Researcher: The target is an HTH gntR-type domain-containing protein from Streptomycetaceae: MAEYEWQRIARTIEEEIRSGRIPPGGALPGIVRLAEARGVADRTVRRALRDLRERGLIETLPHKGSFVVDPLPSTTAPEADQPSG

The starting binder is an antibody Fv, numbered sequentially along each chain: VH: EVQLQESGPSLVKPSQTLSLTCSVTGDSVKRGSRSWIRKFPGNKLEYMGYITMSGYKYYHPSLKSRISITRDTSKNQHYLQLSSVTTEDTATYYCANEGQDYWGEGTLVTVSA VL: DIVLTQSPATLSVTPGDSVSLSCRASQSVDDELHWYQQKSHESPRLLIKYADELASGIPSRFSGSGSGTDFTLSINSVETEDFGMYFCQQTELPPYTFGGGTKLEIK

Backbone model:
């Protein structure tokens, strides 16, 4: 099924967080830079980041930006890690 | 159902520390910052600060030297301490979740000699 | 600090009227503008988040619009339970701030 553009952005950022490419405590790029890098409107990125924040994966600090929470909320879904082993 | 309830003294003397507890009940599938807001006489609202799930804290700059927001996750509570109070700190104090779609009932704190 | 100016300070209407409440920011807050209702002896109740998203459980007669510096809360066909105070809040730039409120009262 098709997903909304902001959902795709939220999912791909979550994958980078869970893979450790953006580690716990690590900073996300700002909204403008993310929008440019992902080829989407600023508003789409804002919506994606709101989703990630509401789900407890990132937090936004005044005058400092958005950061991956440390420690990450646990995930117990076994199918989330495809058997690449 | 999520419920928040403030508790603490209703009267505090100038120069003392105001201490309030927010007790949270109900299962919340979305966790975020936990915040304190106060409403002064005359309907002026002030966002005081918050503590995040990871323990990071933000405080209003005008309160930064006197405020402490903390939590006890085992009791599902968070706390406000405001030191060196004056009569200008008389207000109704509310706790709220992130997004501010759940608020406590509010507790009036009067600072008076 | 971002100043939010709400107007009018008091709005007197008859139930059934449709009304608009204004909130103007001293600088752009993008869409990080939220609306609350507060009735006497009650806690604030979130109505609209992010300028135009209706909060859960809020009747569809409430709606929000605007972006940047100029925002409007609209109530289509005011009901008797809608009288009370209305506040806007910005969360774009710390310190987060509230408007001074609009009192909606029965004419």
């Amino acid at each position: 099924m098709a997903e909304y553009e902001w959902q795709r952005i939220a999912r791909t950022i979550e994958e980078e967080i869970r893979s450790g490419r953006i580690p716990p405590g690590g900073a996300l790029p700002g909204i403008v830079r993310l929008a440019e890098a992902r080829g989407v409107a600023d508003r789409t990125v804002r919506r994606a980041l709101r989703d990630l924040r509401e789900r407890g994966l990132i937090e936004t600090l005044p005058h400092k930006g958005s950061f991956v929470v440390d420690p990450l909320p646990s995930t117990t879904a076994p199918e989330a890690d495809q058997p690449s082993g | 159902e999520v419920q928040l309830q403030e508790s603490g003294p209703s009267l505090v003397k100038p120069s003392q520390t105001l201490s309030l507890t927010c007790s949270v009940t109900g299962d919340s599938v979305k966790r975020g910052s936990r915040s304190w807001i106060r409403k002064f006489p005359g309907n002026k609202l002030e966002y005081m600060g918050y503590i995040t799930m990871s323990g990071y804290k933000y405080y209003h700059p005008s309160l930064k030297s006197r405020i402490s927001i903390t939590r006890d996750t085992s009791k599902n509570q968070h706390y406000l301490q405001l030191s060196s109070v004056t009569t200008e700190d008389t207000a109704t104090y509310y706790c709220a979740n992130e997004g501010q779609d759940y608020w406590g009932e509010g507790t009036l704190v009067t600072v008076s000699a | 600090d971002i100043v939010l100016t709400q107007s009018p300070a008091t709005l007197s209407v008859t139930p059934g009227d449709s009304v608009s409440l204004s909130c103007r920011a001293s600088q752009s807050v993008d869409d990080e503008l939220h609306w609350y209702q507060q009735k006497s002896h009650e806690s604030p109740r979130l109505l609209i988040k992010y300028a135009d998203e209706l909060a859960s459980g809020i009747p569809s007669r409430f709606s929000g619009s605007g972006s940047g510096t100029d925002f409007t809360l609209s109530i289509n066909s005011v009901e008797t339970e809608d009288f009370g105070m209305y506040f806007c809040q910005q969360t774009e730039l710390p310190p987060y701030t509230f408007g001074g409120g609009t009192k909606l009262e029965i004419k």

Where do they meet?

Modeller: All structures and binding effects here are inferred by computation, not observed. On a target helix, Arg46 forms salt bridges with light-chain Asp30, Glu32 and Glu92, while Arg50 pairs with light-chain Asp31 and Glu32 and lies against light-chain Tyr50. On a target strand, Glu59 takes hydrogen bonds from heavy-chain Thr52 and Ser54, and Leu61 meets heavy-chain Tyr56. In the following loop, target Pro62 touches heavy-chain Tyr50 and light-chain Pro94. This design is our template until a variant improves on it.

Researcher: What does heavy-chain R31S do in CDR-H1?

Modeller: Predicted binding is reduced, so the template stays. The arginine only grazes target Glu54, and the serine variant cannot be placed reliably. A lost charge attraction may contribute, but so faint a contact explains little.

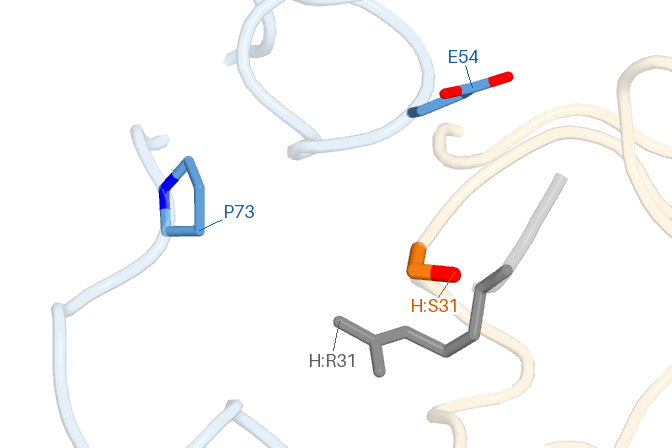
Heavy-chain R31S, with the old side chain gray, the new one orange, and target Glu54 and Pro73 blue. Only one of the repeated predictions is pictured each time, with dashes for its possible hydrogen bonds; the text goes by what most predictions agree on, which may be fewer bonds.

Researcher: And light-chain D31F, in CDR-L1?

Modeller: The predicted effect is negative, and Asp31 is kept. The aspartate forms a salt bridge with target Arg50, which an uncharged ring cannot do. That loss is a likely cause, though the variant's pose is uncertain.

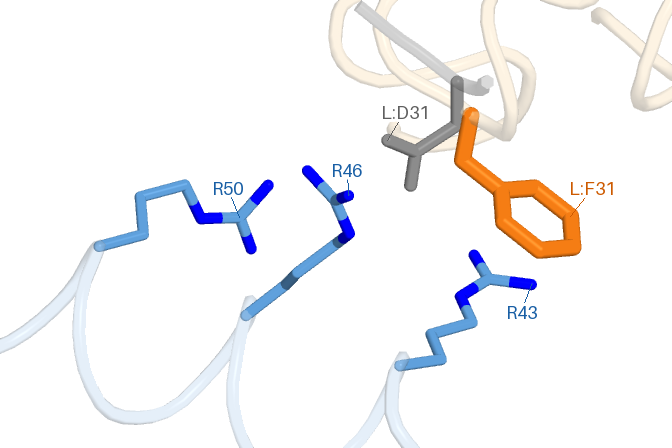
Light-chain D31F with target Arg43, Arg46 and Arg50.

Researcher: How does heavy-chain M53L fare in CDR-H2?

Modeller: Predicted binding is essentially unchanged, and the edit is not adopted. Methionine just brushes target Gly56, so there may be little to lose by exchanging it for another hydrophobic residue. The leucine has no dependable placement.

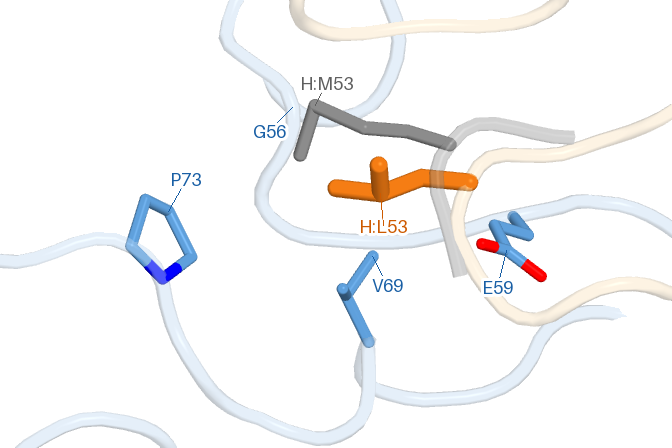
Heavy-chain M53L with target Gly56, Glu59, Val69 and Pro73.

Researcher: What about light-chain D31R?

Modeller: It is predicted to destabilize the complex and is set aside. A positive charge replaces the acid that pairs with target Arg50, and no trustworthy pose emerges. Repulsion is possible, but since phenylalanine also does worse here, the missing carboxylate is the simpler explanation.

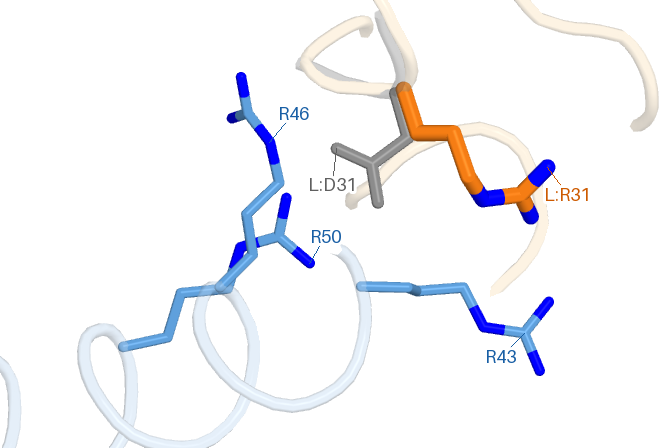
Light-chain D31R laid onto the template's pose, with target Arg43, Arg46 and Arg50.

Researcher: What follows from heavy-chain Y50F, in CDR-H2?

Modeller: Predicted binding is improved, and this variant becomes the template. Both rings rest against target Pro62, so the contacts alone do not explain the gain. The edit removes only a hydroxyl, which may be costly to bury beside a nonpolar proline.

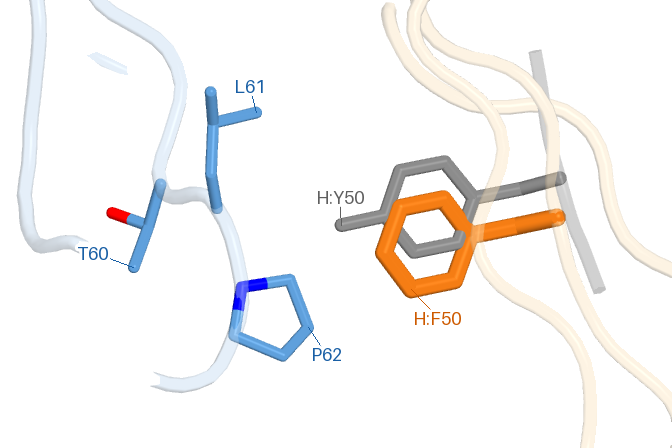
Heavy-chain Y50F with target Thr60, Leu61 and Pro62.

Researcher: And heavy-chain M53P + light-chain D30V, in CDR-H2 and CDR-L1?

Modeller: The predicted effect is positive, and both edits enter the template. Heavy-chain Met53 only skims target Glu59, whereas proline sits against both Glu59 and Val69. Neighbouring heavy-chain Ser54 gains a hydrogen bond to the backbone of target Asp70. Light-chain Val30 gives up the aspartate's salt bridge to target Arg46 but still lies against that residue. Proline may hold its loop in a shape that fits, though neither edit can be credited separately.

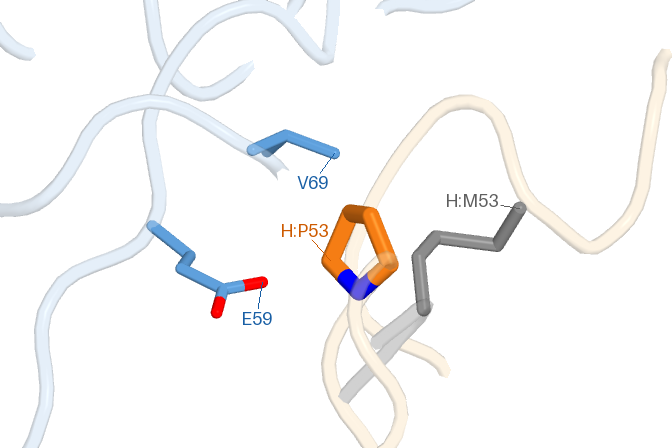
Heavy-chain M53P with target Glu59 and Val69.

Researcher: What does heavy-chain D101E do in CDR-H3?

Modeller: The predicted effect is neutral, so the template stands. Neither acid makes a lasting contact with the target, and the extra methylene apparently brings no partner within reach.

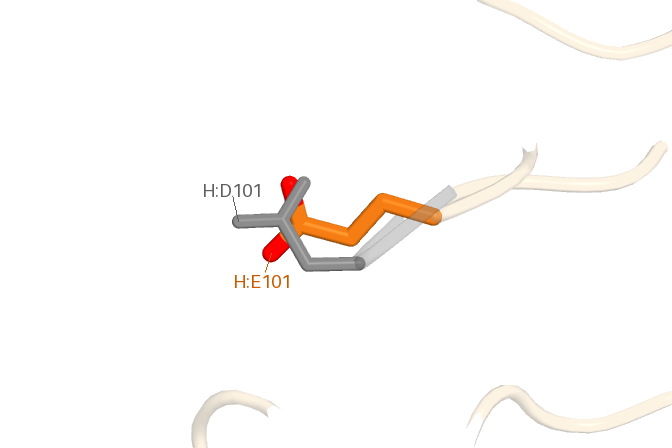
Heavy-chain D101E, with no target residue near enough to draw.

Researcher: How about heavy-chain P53Y + S54H?

Modeller: Predicted binding is greatly reduced, and neither edit is kept. Tyrosine loses the proline's fit against target Glu59 and Val69. Histidine touches target Val69 and Asp70 and retains the bond to the Asp70 backbone, but the serine's backbone and side-chain hydrogen bonds to Glu59 both disappear, and the binder shifts. Two bulky rings may be too much for a turn that fits closely around that glutamate.

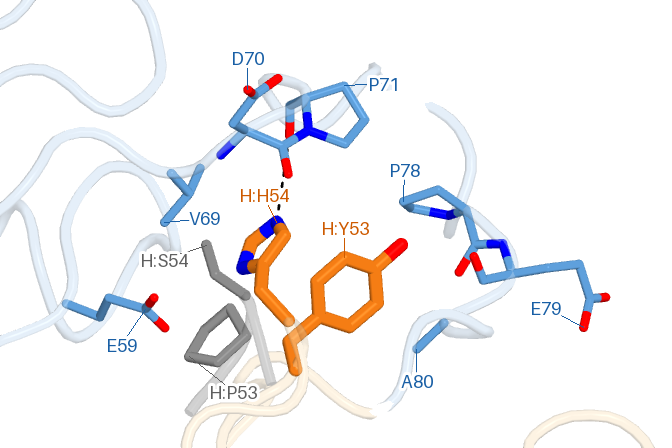
Heavy-chain P53Y + S54H with target residues including Glu59, Val69 and Asp70.

Researcher: And heavy-chain S54K + E98W, in CDR-H2 and CDR-H3?

Modeller: The pair is predicted to destabilize the complex severely, so the template stays. Heavy-chain Ser54 bonds to target Glu59 and Asp70, while heavy-chain Glu98 lies against target Arg53 in a salt bridge. The variant has no reliable pose. Lysine probably cannot reproduce the serine's short-range bonds, and tryptophan has no charge to offer, but their shares of the loss are unknown.

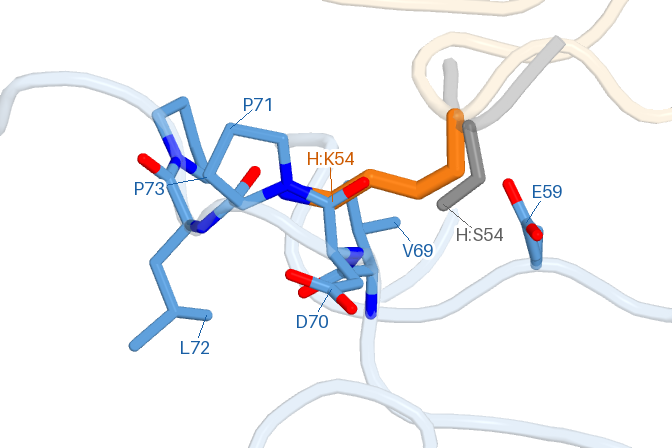
Heavy-chain S54K laid onto the template's pose, with target residues including Glu59, Val69 and Asp70.

Researcher: What comes of heavy-chain T52R + light-chain P94T, in CDR-H2 and CDR-L3?

Modeller: The predicted effect is strongly negative, and both are dropped. Heavy-chain Thr52 hydrogen-bonds to target Glu59. Arginine instead forms a salt bridge with it and bonds to the backbone of target Thr60, but comes close to the like charge of target Arg53. Light-chain Thr94 loses the proline's contact with target Pro62.

The binder also moves. New contacts join heavy-chain Gly32 to target Glu54, heavy-chain Tyr56 to target Glu59, and light-chain Asp31 to target Arg43. Meanwhile heavy-chain Phe50 and Pro53 leave target Pro62 and Val69, respectively, and heavy-chain Ser54 loses its backbone bond to Glu59. The new contacts seem not to repay the disrupted fit.

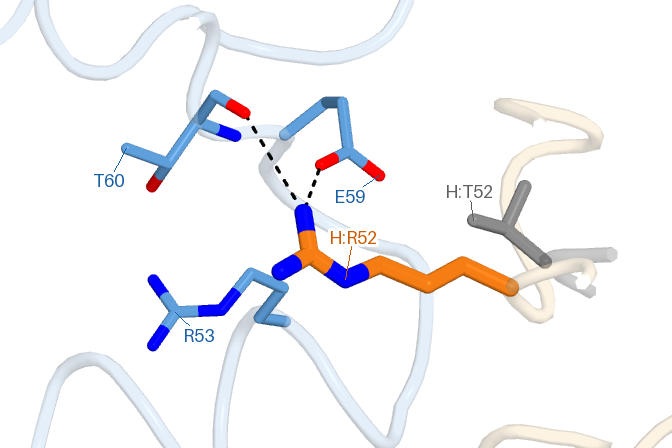
Heavy-chain T52R, with the old binder laid onto the new pose, and target Arg53, Glu59 and Thr60.

Researcher: What about heavy-chain G99S + Q100G, in CDR-H3?

Modeller: Predicted binding is about the same, and the template is retained. Neither position engages the target consistently before or after, which probably accounts for the tolerance.

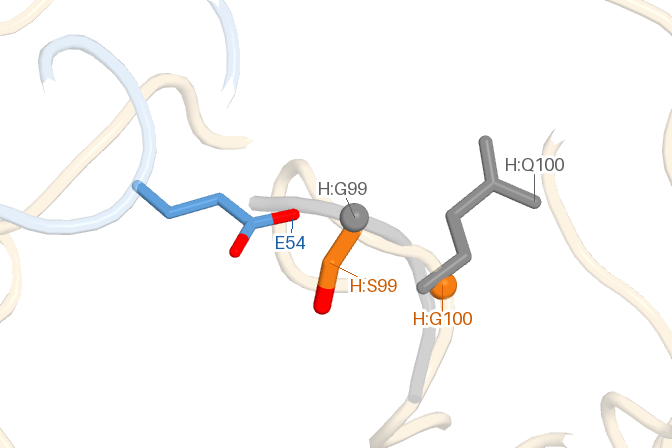
Heavy-chain G99S + Q100G with target Glu54.

Researcher: And heavy-chain Y56N + light-chain L93D, in CDR-H2 and CDR-L3?

Modeller: This variant is predicted to stabilize the complex and becomes the template. Heavy-chain Asn56 preserves the tyrosine's contact with target Leu61 and adds a hydrogen bond to target Glu59, whose carboxylate suits an amide donor. Light-chain residue 93 only brushes target His63, whether leucine or aspartate. The added bond is a plausible cause, but the edits are not assessed apart.

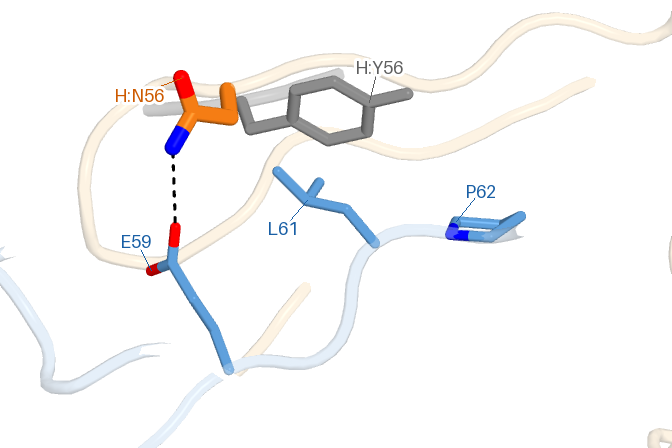
Heavy-chain Y56N with target Glu59, Leu61 and Pro62.

Researcher: How does heavy-chain E98D fare?

Modeller: It leaves predicted binding roughly unchanged, so Glu98 stays. In this template the glutamate makes only glancing contact with target Arg53, as does aspartate. Shortening so marginal a side chain appears to cost little.

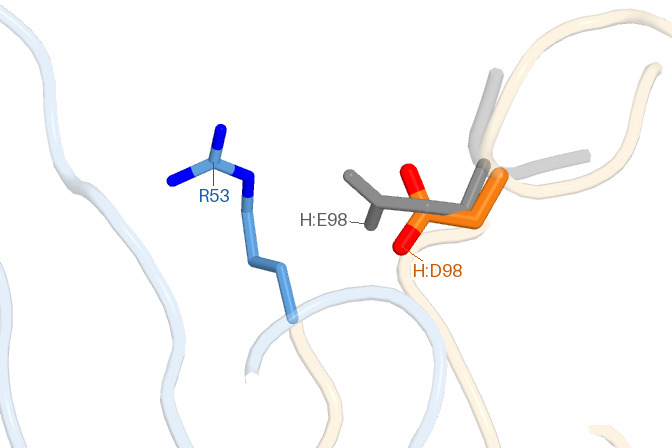
Heavy-chain E98D with target Arg53.

Researcher: What does heavy-chain F50D + light-chain Y96N do, the latter in CDR-L3?

Modeller: Predicted binding is sharply reduced, and the template keeps both rings. Heavy-chain Phe50 rests on target Pro62 and light-chain Tyr96 grazes it, while neither replacement holds any contact. Small polar side chains presumably leave the proline without its nonpolar cover.

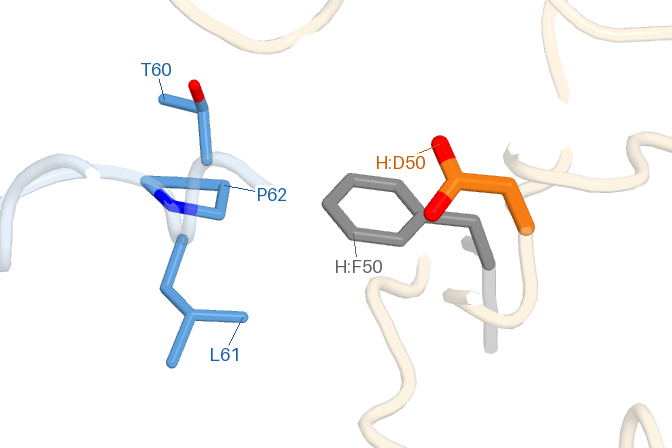
Heavy-chain F50D with target Thr60, Leu61 and Pro62.

Researcher: And heavy-chain F50W + light-chain Y96W?

Modeller: The predicted effect is neutral, and the pair is not carried forward. Heavy-chain Trp50 meets target Pro62 as phenylalanine does, while light-chain Trp96 loses the tyrosine's faint touch. The site seems to accept a larger aromatic ring at heavy-chain position 50, at least in this pairing.

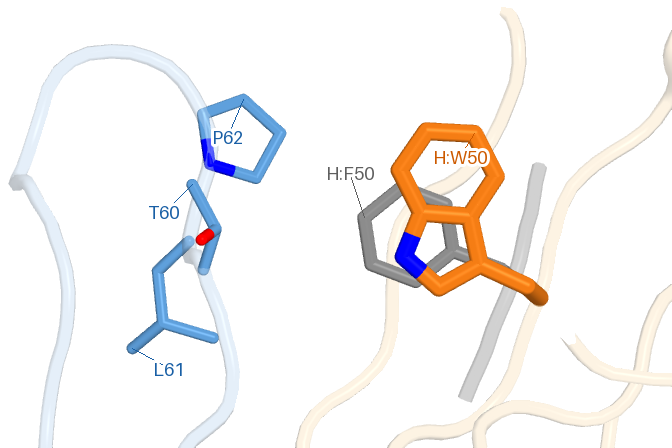
Heavy-chain F50W with target Thr60, Leu61 and Pro62.

Researcher: What about light-chain P94G?

Modeller: Predicted binding is improved, and glycine joins the template. The proline's contact with target Pro62 gives way to a backbone hydrogen bond to target His63. Heavy-chain Phe50 now also reaches target Leu61, and light-chain Tyr96 settles against Pro62. Glycine has a backbone NH and a flexibility that proline lacks, and its small size may let the rings move closer.

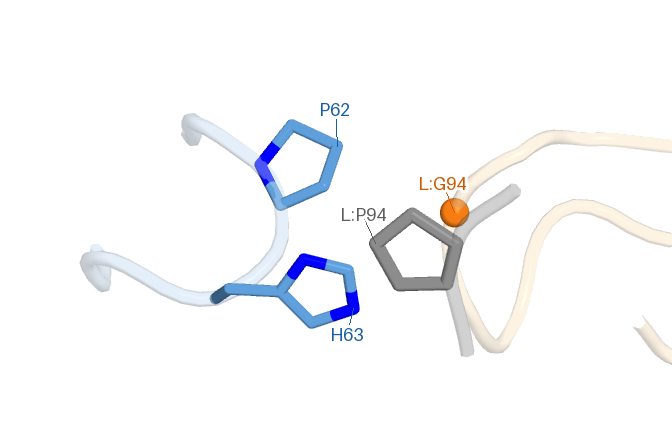
Light-chain P94G with target Pro62 and His63.

Researcher: And light-chain Y96W on its own?

Modeller: Predicted binding is effectively unchanged, so tyrosine remains. Either ring lies against target Pro62, suggesting that an aromatic face suffices and extra size adds little.

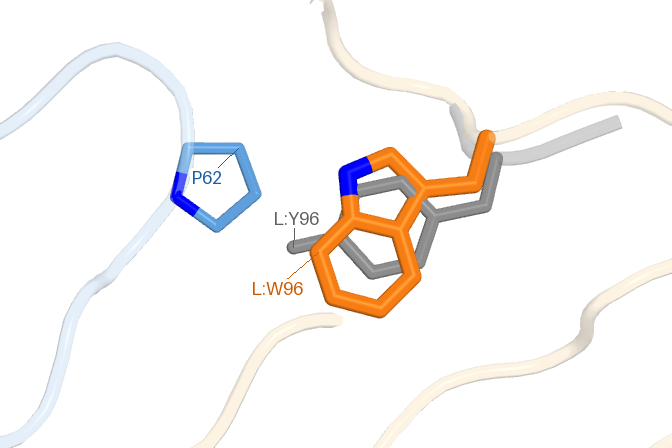
Light-chain Y96W with target Pro62.

Researcher: Which design is best overall?

Modeller: The current template, carrying heavy-chain Y50F + M53P + Y56N and light-chain D30V + L93D + P94G: VH: EVQLQESGPSLVKPSQTLSLTCSVTGDSVKRGSRSWIRKFPGNKLEYMGFITPSGNKYYHPSLKSRISITRDTSKNQHYLQLSSVTTEDTATYYCANEGQDYWGEGTLVTVSA VL: DIVLTQSPATLSVTPGDSVSLSCRASQSVVDELHWYQQKSHESPRLLIKYADELASGIPSRFSGSGSGTDFTLSINSVETEDFGMYFCQQTEDGPYTFGGGTKLEIK

Its predicted binding is greatly improved over the start, and its interface is modelled with confidence.

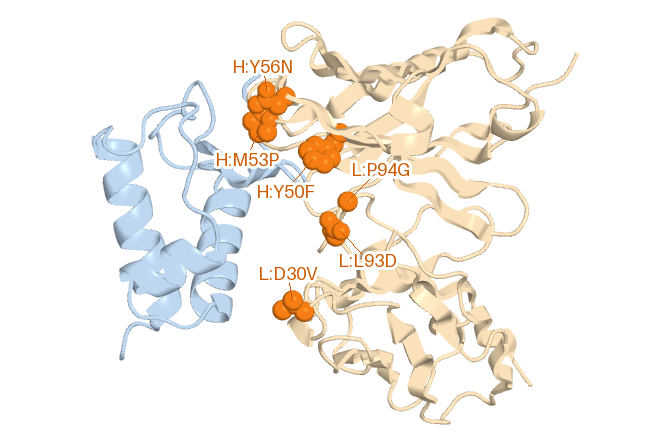
The whole final complex, with the target pale blue, the binder pale orange, and side chains that differ from the start as orange spheres.

Researcher: What does this target want from a binder?

Modeller: The predictions favor compact hydrogen-bond donors around target Glu59: heavy-chain Thr52, Ser54 and Asn56, with Pro53 fitting against target Val69. Over target Leu61 and Pro62 they favor aromatic rings, with heavy-chain Phe50 touching both, and heavy-chain Tyr58 and light-chain Tyr96 meeting the proline. Glycine suits light-chain position 94, and in the final model both it and light-chain Asp93 hydrogen-bond to target His63.

At the helix they favor acids, with light-chain Asp31 and Glu32 facing target Arg50 beside light-chain Tyr50, and light-chain Glu92 facing target Arg46. Light-chain position 30 can do without its charge.

The predictions argue against removing the acid at light-chain position 31. Judging from paired edits, they also disfavor long or bulky residues at heavy-chain positions 52 and 54, and small polar replacements for the rings around target Pro62. Modest edits to the loosely engaged CDR-H3 bring no predicted gain.